Mutating an antibody against a DUF1659 protein

The target is a DUF1659 domain-containing protein from Eubacteriaceae, possibly a single domain of it. The binder is an antibody Fv with a heavy chain (HC) and a light chain (LC).

Target sequence: MAVEQTVITTKMVLKNDMGVNEKGIPVVKSKSYNNIDPLSANADVYDAAQLIAGVQVNPLLDVHKVEESVLTNVL

Starting design: VH: EVQLQQSGAELVKPGASVKLSCKASGYIITRYNIHWVKQRPGQGLEWIGLIYPPRGEGYYNEKFKTRATLTVDKSSSTAYMQLSSLTSEDSAVYYCARLFYDEYYAYLDVWGTGTTVTVSS VL: QIVLTQSPALMAASPGEKVTITCSVSSSISTNSLHWYQQKSETSPKPWIYGDSNLASGVPIRFSGSGSGTSYSLTISSLEAEDAATYYCQQHNKLPYTFGGGTKLEIK

Here is the predicted structure of the unmutated complex.
């Protein structure tokens, strides 16, 4: 058995700081950017997120990279 | 595992200030707020305030607002509470606690070890 | 601010008995905003029941929570010796967070 992993989709999720609400709970807004090239370097994904954050009102907290992979027996 | 380790016992004189520490481990301190809670001997729990680590912003119970200062040092993953103008009423155990939250729920899921402050006259 | 009143302040019960502790809230709150903490002597409080009825990790199924609006309760279906502790209700519906005065549960 020879199981191989192939990344089939990649997306970038920006987490923005929306402050603290009246209940004392942090409010975080997530915005997903789908169809990221699976071969993109992490630094390039991060740089793209920073460019988007530069035009947003609320500060960027985190950049998440989400990958989906398929596992295949190639024998 | 998530832990909040608090600084050791303090013996202080009336009118002085104290700065208590709460070191977070097992998670990224900016993900959750840190709350501070007072417990006098034989008495219940009293909420002092919270620190919002991403902005370093403190939110206070009005009762403590003029004497308490909540801060965080992100690089050391440590939250602090400074309490000034101490009186015998401030003799208590002080807890830090993390506010867990998700889409549906929020509650103080991890409590620190507690710091006993004794104000001696 | 929202005031939580616990009753009784102190009680004793025998192993195997059903125990109910109440928390009265001065104004209506969402049920997901009411929590219970257990504190044993000389230790930190532990989350016990959150959002009215959800058991925290490791809490025995003999514990349950119920309530809505201004009236909430914690019930132990069959008391065990290890349940001796002080129980606090707490609300996060609105700042400042407030706690009940506590119910100290002792074993006869």
């Amino acid at each position: 058995m020879a199981v191989e992993q192939t990344v089939i989709t990649t997306k970038m999720v920006l987490k923005n700081d929306m402050g603290v609400n009246e209940k004392g709970i942090p409010v975080v807004k997530s915005k997903s950017y789908n169809n990221i090239d699976p071969l993109s370097a992490n630094a390039d994904v991060y740089d793209a997120a920073q460019l988007i954050a530069g035009v947003q009102v609320n500060p960027l907290l985190d950049v998440h990279k989400v990958e989906e992979s398929v596992l295949t027996n190639v024998l | 595992e998530v832990q909040l380790q608090q600084s050791g016992a303090e013996l202080v004189k009336p009118g002085a200030s104290v700065k208590l520490s709460c070191k977070a481990s097992g998670y990224i301190i900016t993900r959750y707020n840190i709350h501070w809670v007072k417990q006098r001997p034989g008495q219940g729990l009293e909420w002092i305030g919270l620190i919002y680590p991403p902005r370093g912003e403190g939110y206070y119970n009005e009762k403590f607002k003029t004497r308490a200062t909540l801060t965080v040092d992100k690089s050391s993953s440590t939250a602090y509470m400074q309490l000034s103008s101490l009186t015998s009423e401030d003799s208590a155990v002080y807890y830090c606690a993390r506010l867990f939250y998700d889409e549906y729920y929020a509650y103080l899921d991890v409590w620190g070890t507690g710091t006993t402050v004794t104000v001696s006259s | 601010q929202i005031v939580l009143t616990q009753s009784p302040a102190l009680m004793a019960a025998s192993p195997g008995e059903k125990v109910t502790i109440t928390c009265s809230v001065s104004s209506s709150i969402s049920t997901n905003s009411l929590h219970w903490y257990q504190q044993k002597s000389e230790t930190s409080p532990k989350p016990w029941i959150y959002g009215d009825s959800n058991l925290a990790s490791g809490v025995p199924i003999r514990f349950s929570g119920s309530g809505s609006g201004t009236s909430y309760s914690l019930t132990i279906s069959s008391l065990e010796a290890e349940d001796a502790a002080t129980y606090y209700c707490q609300q996060h519906n609105k700042l400042p967070y407030t706690f009940g005065g506590g119910t100290k549960l002792e074993i006869k």

The site spans target Asp17 to Pro26, where strand segments flank a loop carrying Glu22 and Lys23, together with Asn58, Pro59, Leu61 and Asp62. Numbering is sequential along each chain, and residues without HC or LC belong to the target. All structures and binding effects described here are computed predictions, not laboratory measurements. Each variant is compared with the parent, the best design so far.

What happens with HC Y52M and LC S33R/N93G?

Result: Computed binding goes down sharply. In the parent, HC Tyr52 hydrogen-bonds to Asp17 and lies against Gly19, Val20 and Pro26, while both LC residues merely graze Lys23. Losing the ring and its hydroxyl is a plausible cause, but the variant has no reliable pose to confirm it.

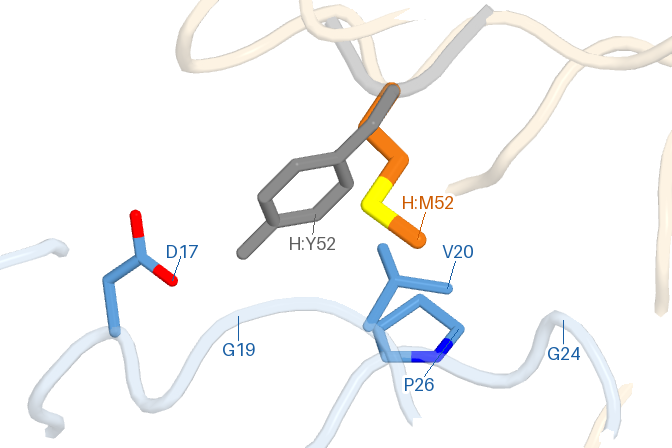
HC Y52M laid onto the parent's pose near Asp17, Val20 and Pro26, with the old side chain gray, the new one orange and target residues blue. Dashes in these pictures mark polar contacts in a single prediction; the text follows the consensus of the predictions, so the two can differ.

How does HC L50S/Y101S with LC H92Y fare?

Result: It underperforms badly in silico. HC Tyr101 normally covers Ile25 and Pro26, LC His92 also meets Ile25, and HC Leu50 skims Gly24. The new arrangement is uncertain, but small polar serines probably cover this nonpolar patch poorly.

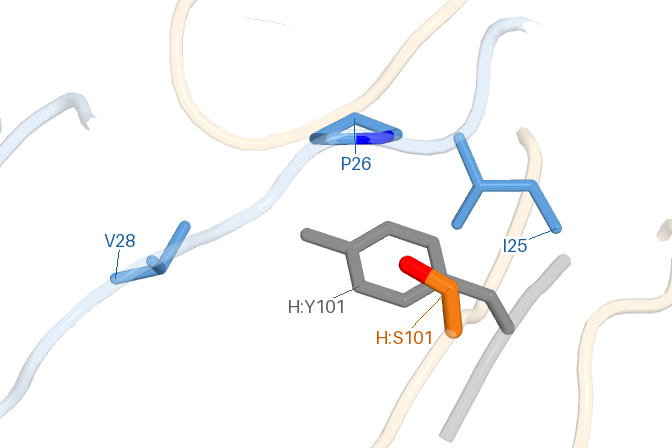
HC Y101S beside Ile25, Pro26 and Val28.

What about HC R31E/Y52L/Y101A/A106Y?

Result: Predicted affinity is far lower, and no dependable pose emerges. HC Arg31 forms a salt bridge with Asp62, which glutamate might repel. Two contacting tyrosines also disappear, and a bulky ring replaces HC Ala106 against Ile25, so no single mutation can be blamed.

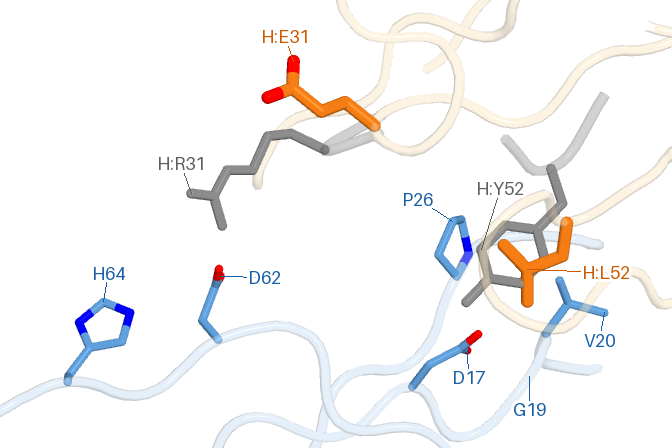
HC R31E/Y52L with Asp17, Val20, Pro26 and Asp62.

Where does HC Y52W/R55N with LC S33W/Y97E land?

Result: It is predicted to be tolerated, about level with the parent, which stays. HC Trp52 keeps the Asp17 hydrogen bond and the packing against Val20 and Pro26. The HC Arg55 salt bridge to Asp17 goes, as do hydrogen bonds from LC Tyr97 and LC Leu95 to the target's loop backbone. In possible compensation, LC Trp33 rests against Lys23 and Ile25, while LC His92 and LC Asn93 gain hydrogen bonds to Lys23.

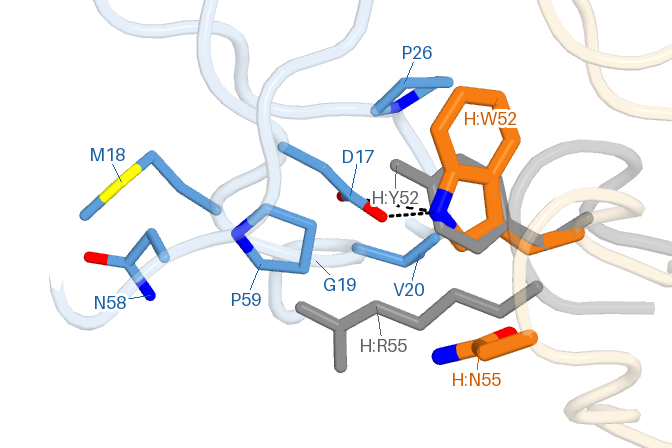
HC Y52W/R55N among Asp17, Val20, Pro26 and Pro59.

What would you expect from HC P54I/L99I/A106P?

Result: The set is predicted to be severely damaging. In the parent, HC Pro54 touches Leu61, and HC Leu99 and HC Ala106 touch Ile25. The replacements remain nonpolar, but removing one proline and adding another may reshape the binding loops; the modelled complex is too uncertain to tell.

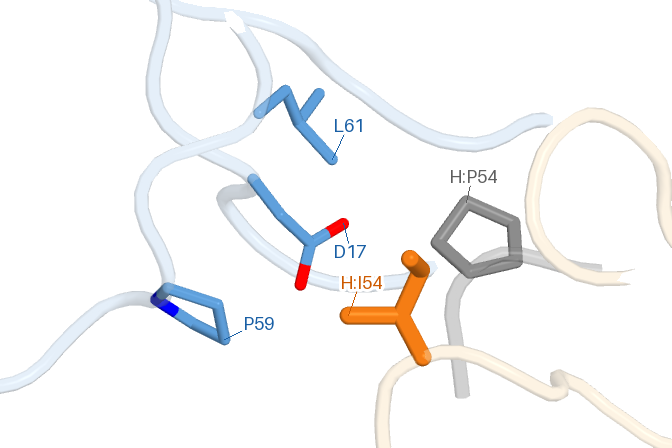
HC P54I near Asp17, Pro59 and Leu61.

And from HC N33F/R55K with LC S33Y/Y97N?

Result: Computed binding goes down steeply, leaving no trustworthy pose. HC Asn33 and LC Tyr97 ordinarily hydrogen-bond to the backbone of Gly24 and Lys23, respectively. A phenylalanine side chain cannot make the first bond, and asparagine may be too short for the second.

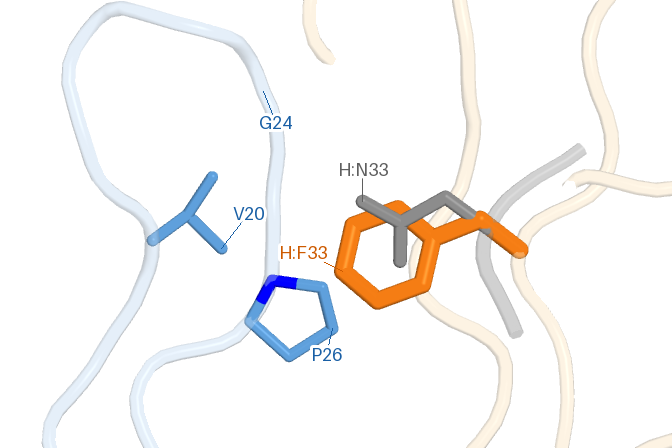
HC N33F beside Val20, Gly24 and Pro26.

What does HC Y101R with LC S33A/H92D/Y97Q do?

Result: This variant greatly underperforms in silico. Charged residues replace HC Tyr101 and LC His92, both of which sit against Ile25. Burying charge there would probably be costly, although the new contacts cannot be established.

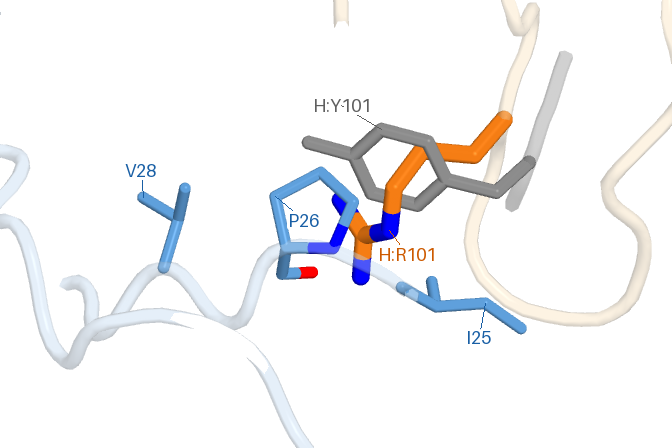
HC Y101R with Ile25, Pro26 and Val28.

How does HC Y52F/Y101L with LC L95W compare?

Result: Predicted affinity is much lower, with no settled placement. HC Phe52 retains a ring but lacks the hydroxyl for bonding to Asp17. The ring over Ile25 and Pro26 is lost too, and tryptophan may crowd the spot where LC Leu95 meets Lys23 and Gly24.

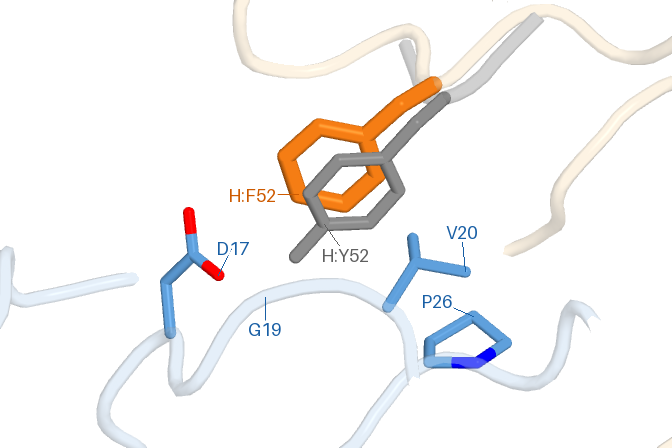
HC Y52F laid onto the parent's pose beside Asp17, Gly19, Val20 and Pro26.

What follows from HC Y52I/Y101I with LC Y97V?

Result: Computed binding goes down. Three tyrosines become branched aliphatic residues, whose side chains cannot reproduce the hydrogen bonds to Asp17 and the Lys23 backbone. The pose is unresolved, but hydrophobicity alone seems insufficient.

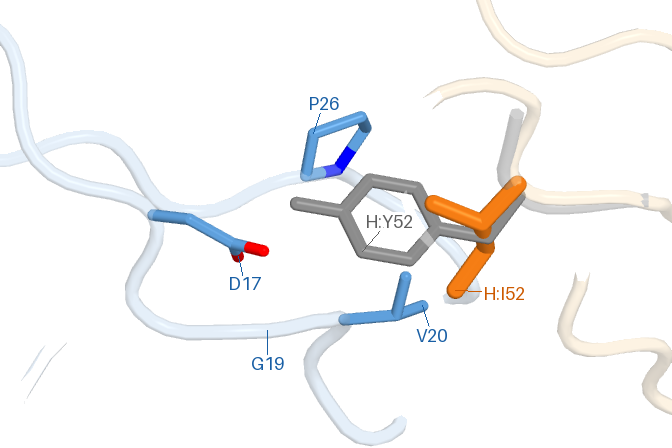
HC Y52I superimposed on the parent's pose near Asp17, Gly19, Val20 and Pro26.

Which way does HC R31D/L50I/Y59E with LC L95I go?

Result: It is predicted to be very damaging and yields no credible pose. Acids replace HC Arg31, which pairs with Asp62, and HC Tyr59, which leans on Val20. Charge repulsion and lost nonpolar packing are both reasonable suspects.

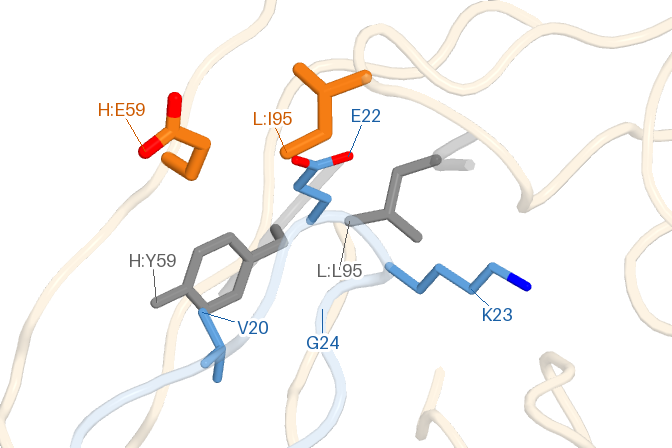
LC L95I and HC Y59E around Val20, Glu22, Lys23 and Gly24.

What do you make of HC R31Y/Y101H with LC H92N/N93D?

Result: It outperforms the starting design in silico and becomes the parent. LC Asp93 turns a glancing contact with Lys23 into a salt bridge. HC Tyr31 replaces the Asp62 salt bridge with a hydrogen bond and packing, and HC His101 keeps a ring on Ile25 and Pro26. Together these apparently outweigh the losses: LC Asn92 leaves Ile25, LC Leu95 loses its backbone bond to Glu22, and LC Tyr97 stops packing against Lys23.

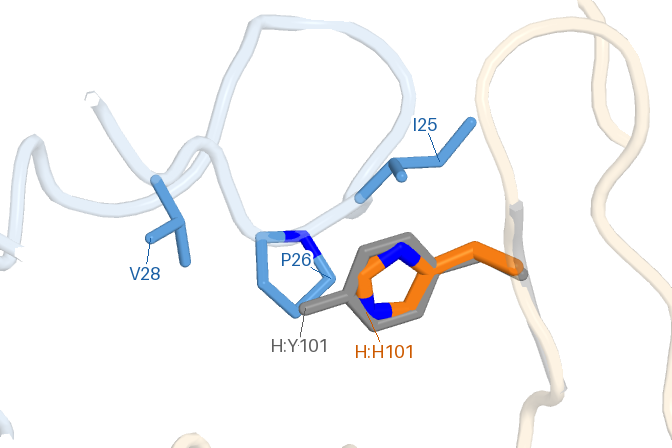
HC Y101H beside Ile25, Pro26 and Val28.

On this parent, what does HC Y52R/P54L/R55T/H101I do?

Result: Predicted affinity is lower. HC Arg52 takes over the Asp17 salt bridge from HC Arg55 but lacks tyrosine's packing on Val20 and Pro26. HC Leu54 shifts from Leu61 to Asp17 and Pro59, and HC Ile101 holds only Pro26. HC Tyr31 and HC Asn33 also lose their hydrogen bonds, suggesting a looser fit overall.

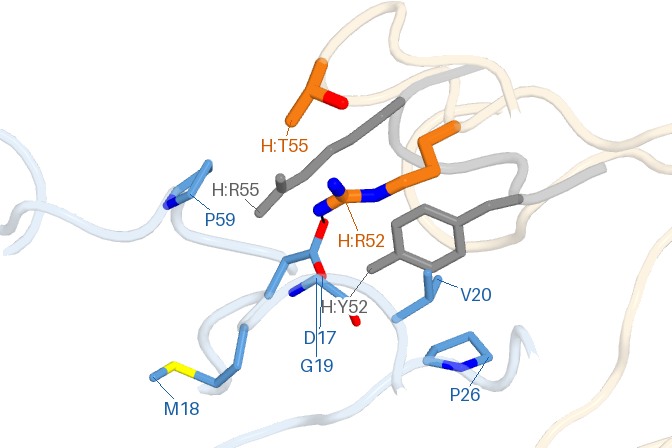
HC Y52R/R55T with Asp17, Gly19, Val20, Pro26 and Pro59.

How about HC I28T/Y52H with LC K94G?

Result: Computed binding goes up greatly, and all three mutations are carried forward. HC His52 preserves tyrosine's Asp17 hydrogen bond and packing. Nearby, HC Pro54 now reaches Asp17, while HC Arg55 hydrogen-bonds to Asn58 and meets Pro59, perhaps because the smaller ring lets the loop settle closer. HC Thr28 makes no lasting contact and LC Gly94 only brushes Glu22 and Lys23, but either could contribute indirectly.

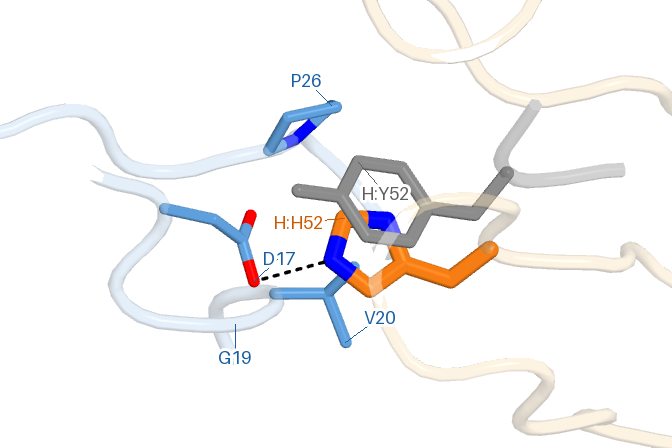
HC Y52H among Asp17, Gly19, Val20 and Pro26.

What happens with HC H52I and LC N92V/L95Q?

Result: The variant underperforms in silico by a wide margin and cannot be placed reliably. Isoleucine has neither the ring of HC His52 nor its means of bonding to Asp17. Losing the LC Leu95 packing on Lys23 and Gly24 may add to the cost.

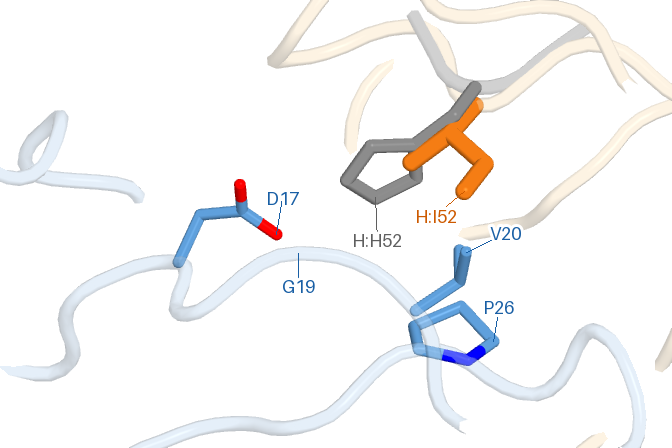
HC H52I laid onto the parent's pose near Asp17, Gly19, Val20 and Pro26.

Where would you place HC F100W with LC N32S/S33D?

Result: Predicted affinity is about unchanged, and the parent stays. LC Asp33 gains a salt bridge to Lys23 as LC Asp93 loses its own, so the lysine seems simply to swap partners. The other two positions have no steady target contact before or after.

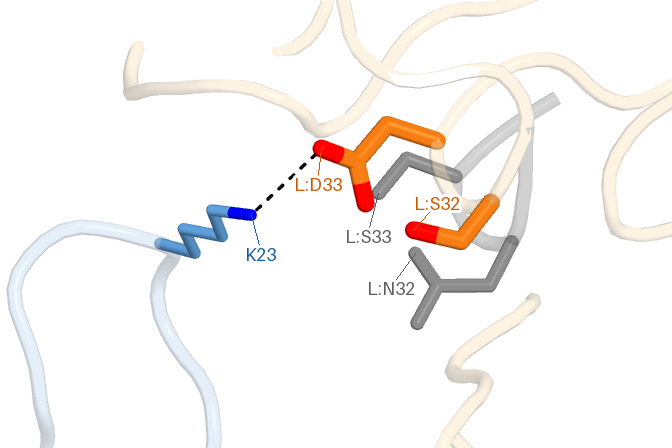
LC N32S/S33D with Lys23.

The best design overall carries HC I28T/R31Y/Y52H/Y101H and LC H92N/N93D/K94G. It far outperforms the starting design in silico, with a moderately confident predicted interface.

Final design: VH: EVQLQQSGAELVKPGASVKLSCKASGYTITYYNIHWVKQRPGQGLEWIGLIHPPRGEGYYNEKFKTRATLTVDKSSSTAYMQLSSLTSEDSAVYYCARLFHDEYYAYLDVWGTGTTVTVSS VL: QIVLTQSPALMAASPGEKVTITCSVSSSISTNSLHWYQQKSETSPKPWIYGDSNLASGVPIRFSGSGSGTSYSLTISSLEAEDAATYYCQQNDGLPYTFGGGTKLEIK

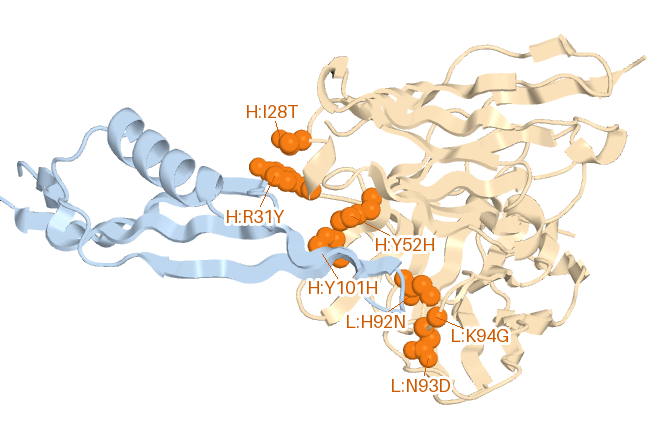
The whole final complex, with the target pale blue, the binder pale orange and side chains that differ from the start as orange spheres.

What, then, does this target want? Because mutations always come in groups, each preference is an inference. At HC position 52, the predictions favor a ring that can hydrogen-bond to Asp17 while covering Val20 and Pro26: histidine in the best design, with tyrosine and tryptophan also fitting. They favor histidine or tyrosine at HC position 101, over Ile25 and Pro26, supported by nonpolar HC Leu99 and HC Ala106.

Around this core, the favored design offers polar partners: HC Arg55 for Asp17 and Asn58, HC Tyr31 for Asp62, HC Asn33 and LC Tyr97 for the target backbone, and LC Asp93 for Lys23, where a second acid shows no evident gain. HC Pro54, HC Tyr59 and LC Leu95 complete the packing. The predictions disfavor combinations that strip the ring or hydrogen bond from HC position 52, remove the ring at HC position 101, put charge against Ile25 or Val20, or set an acid opposite Asp62.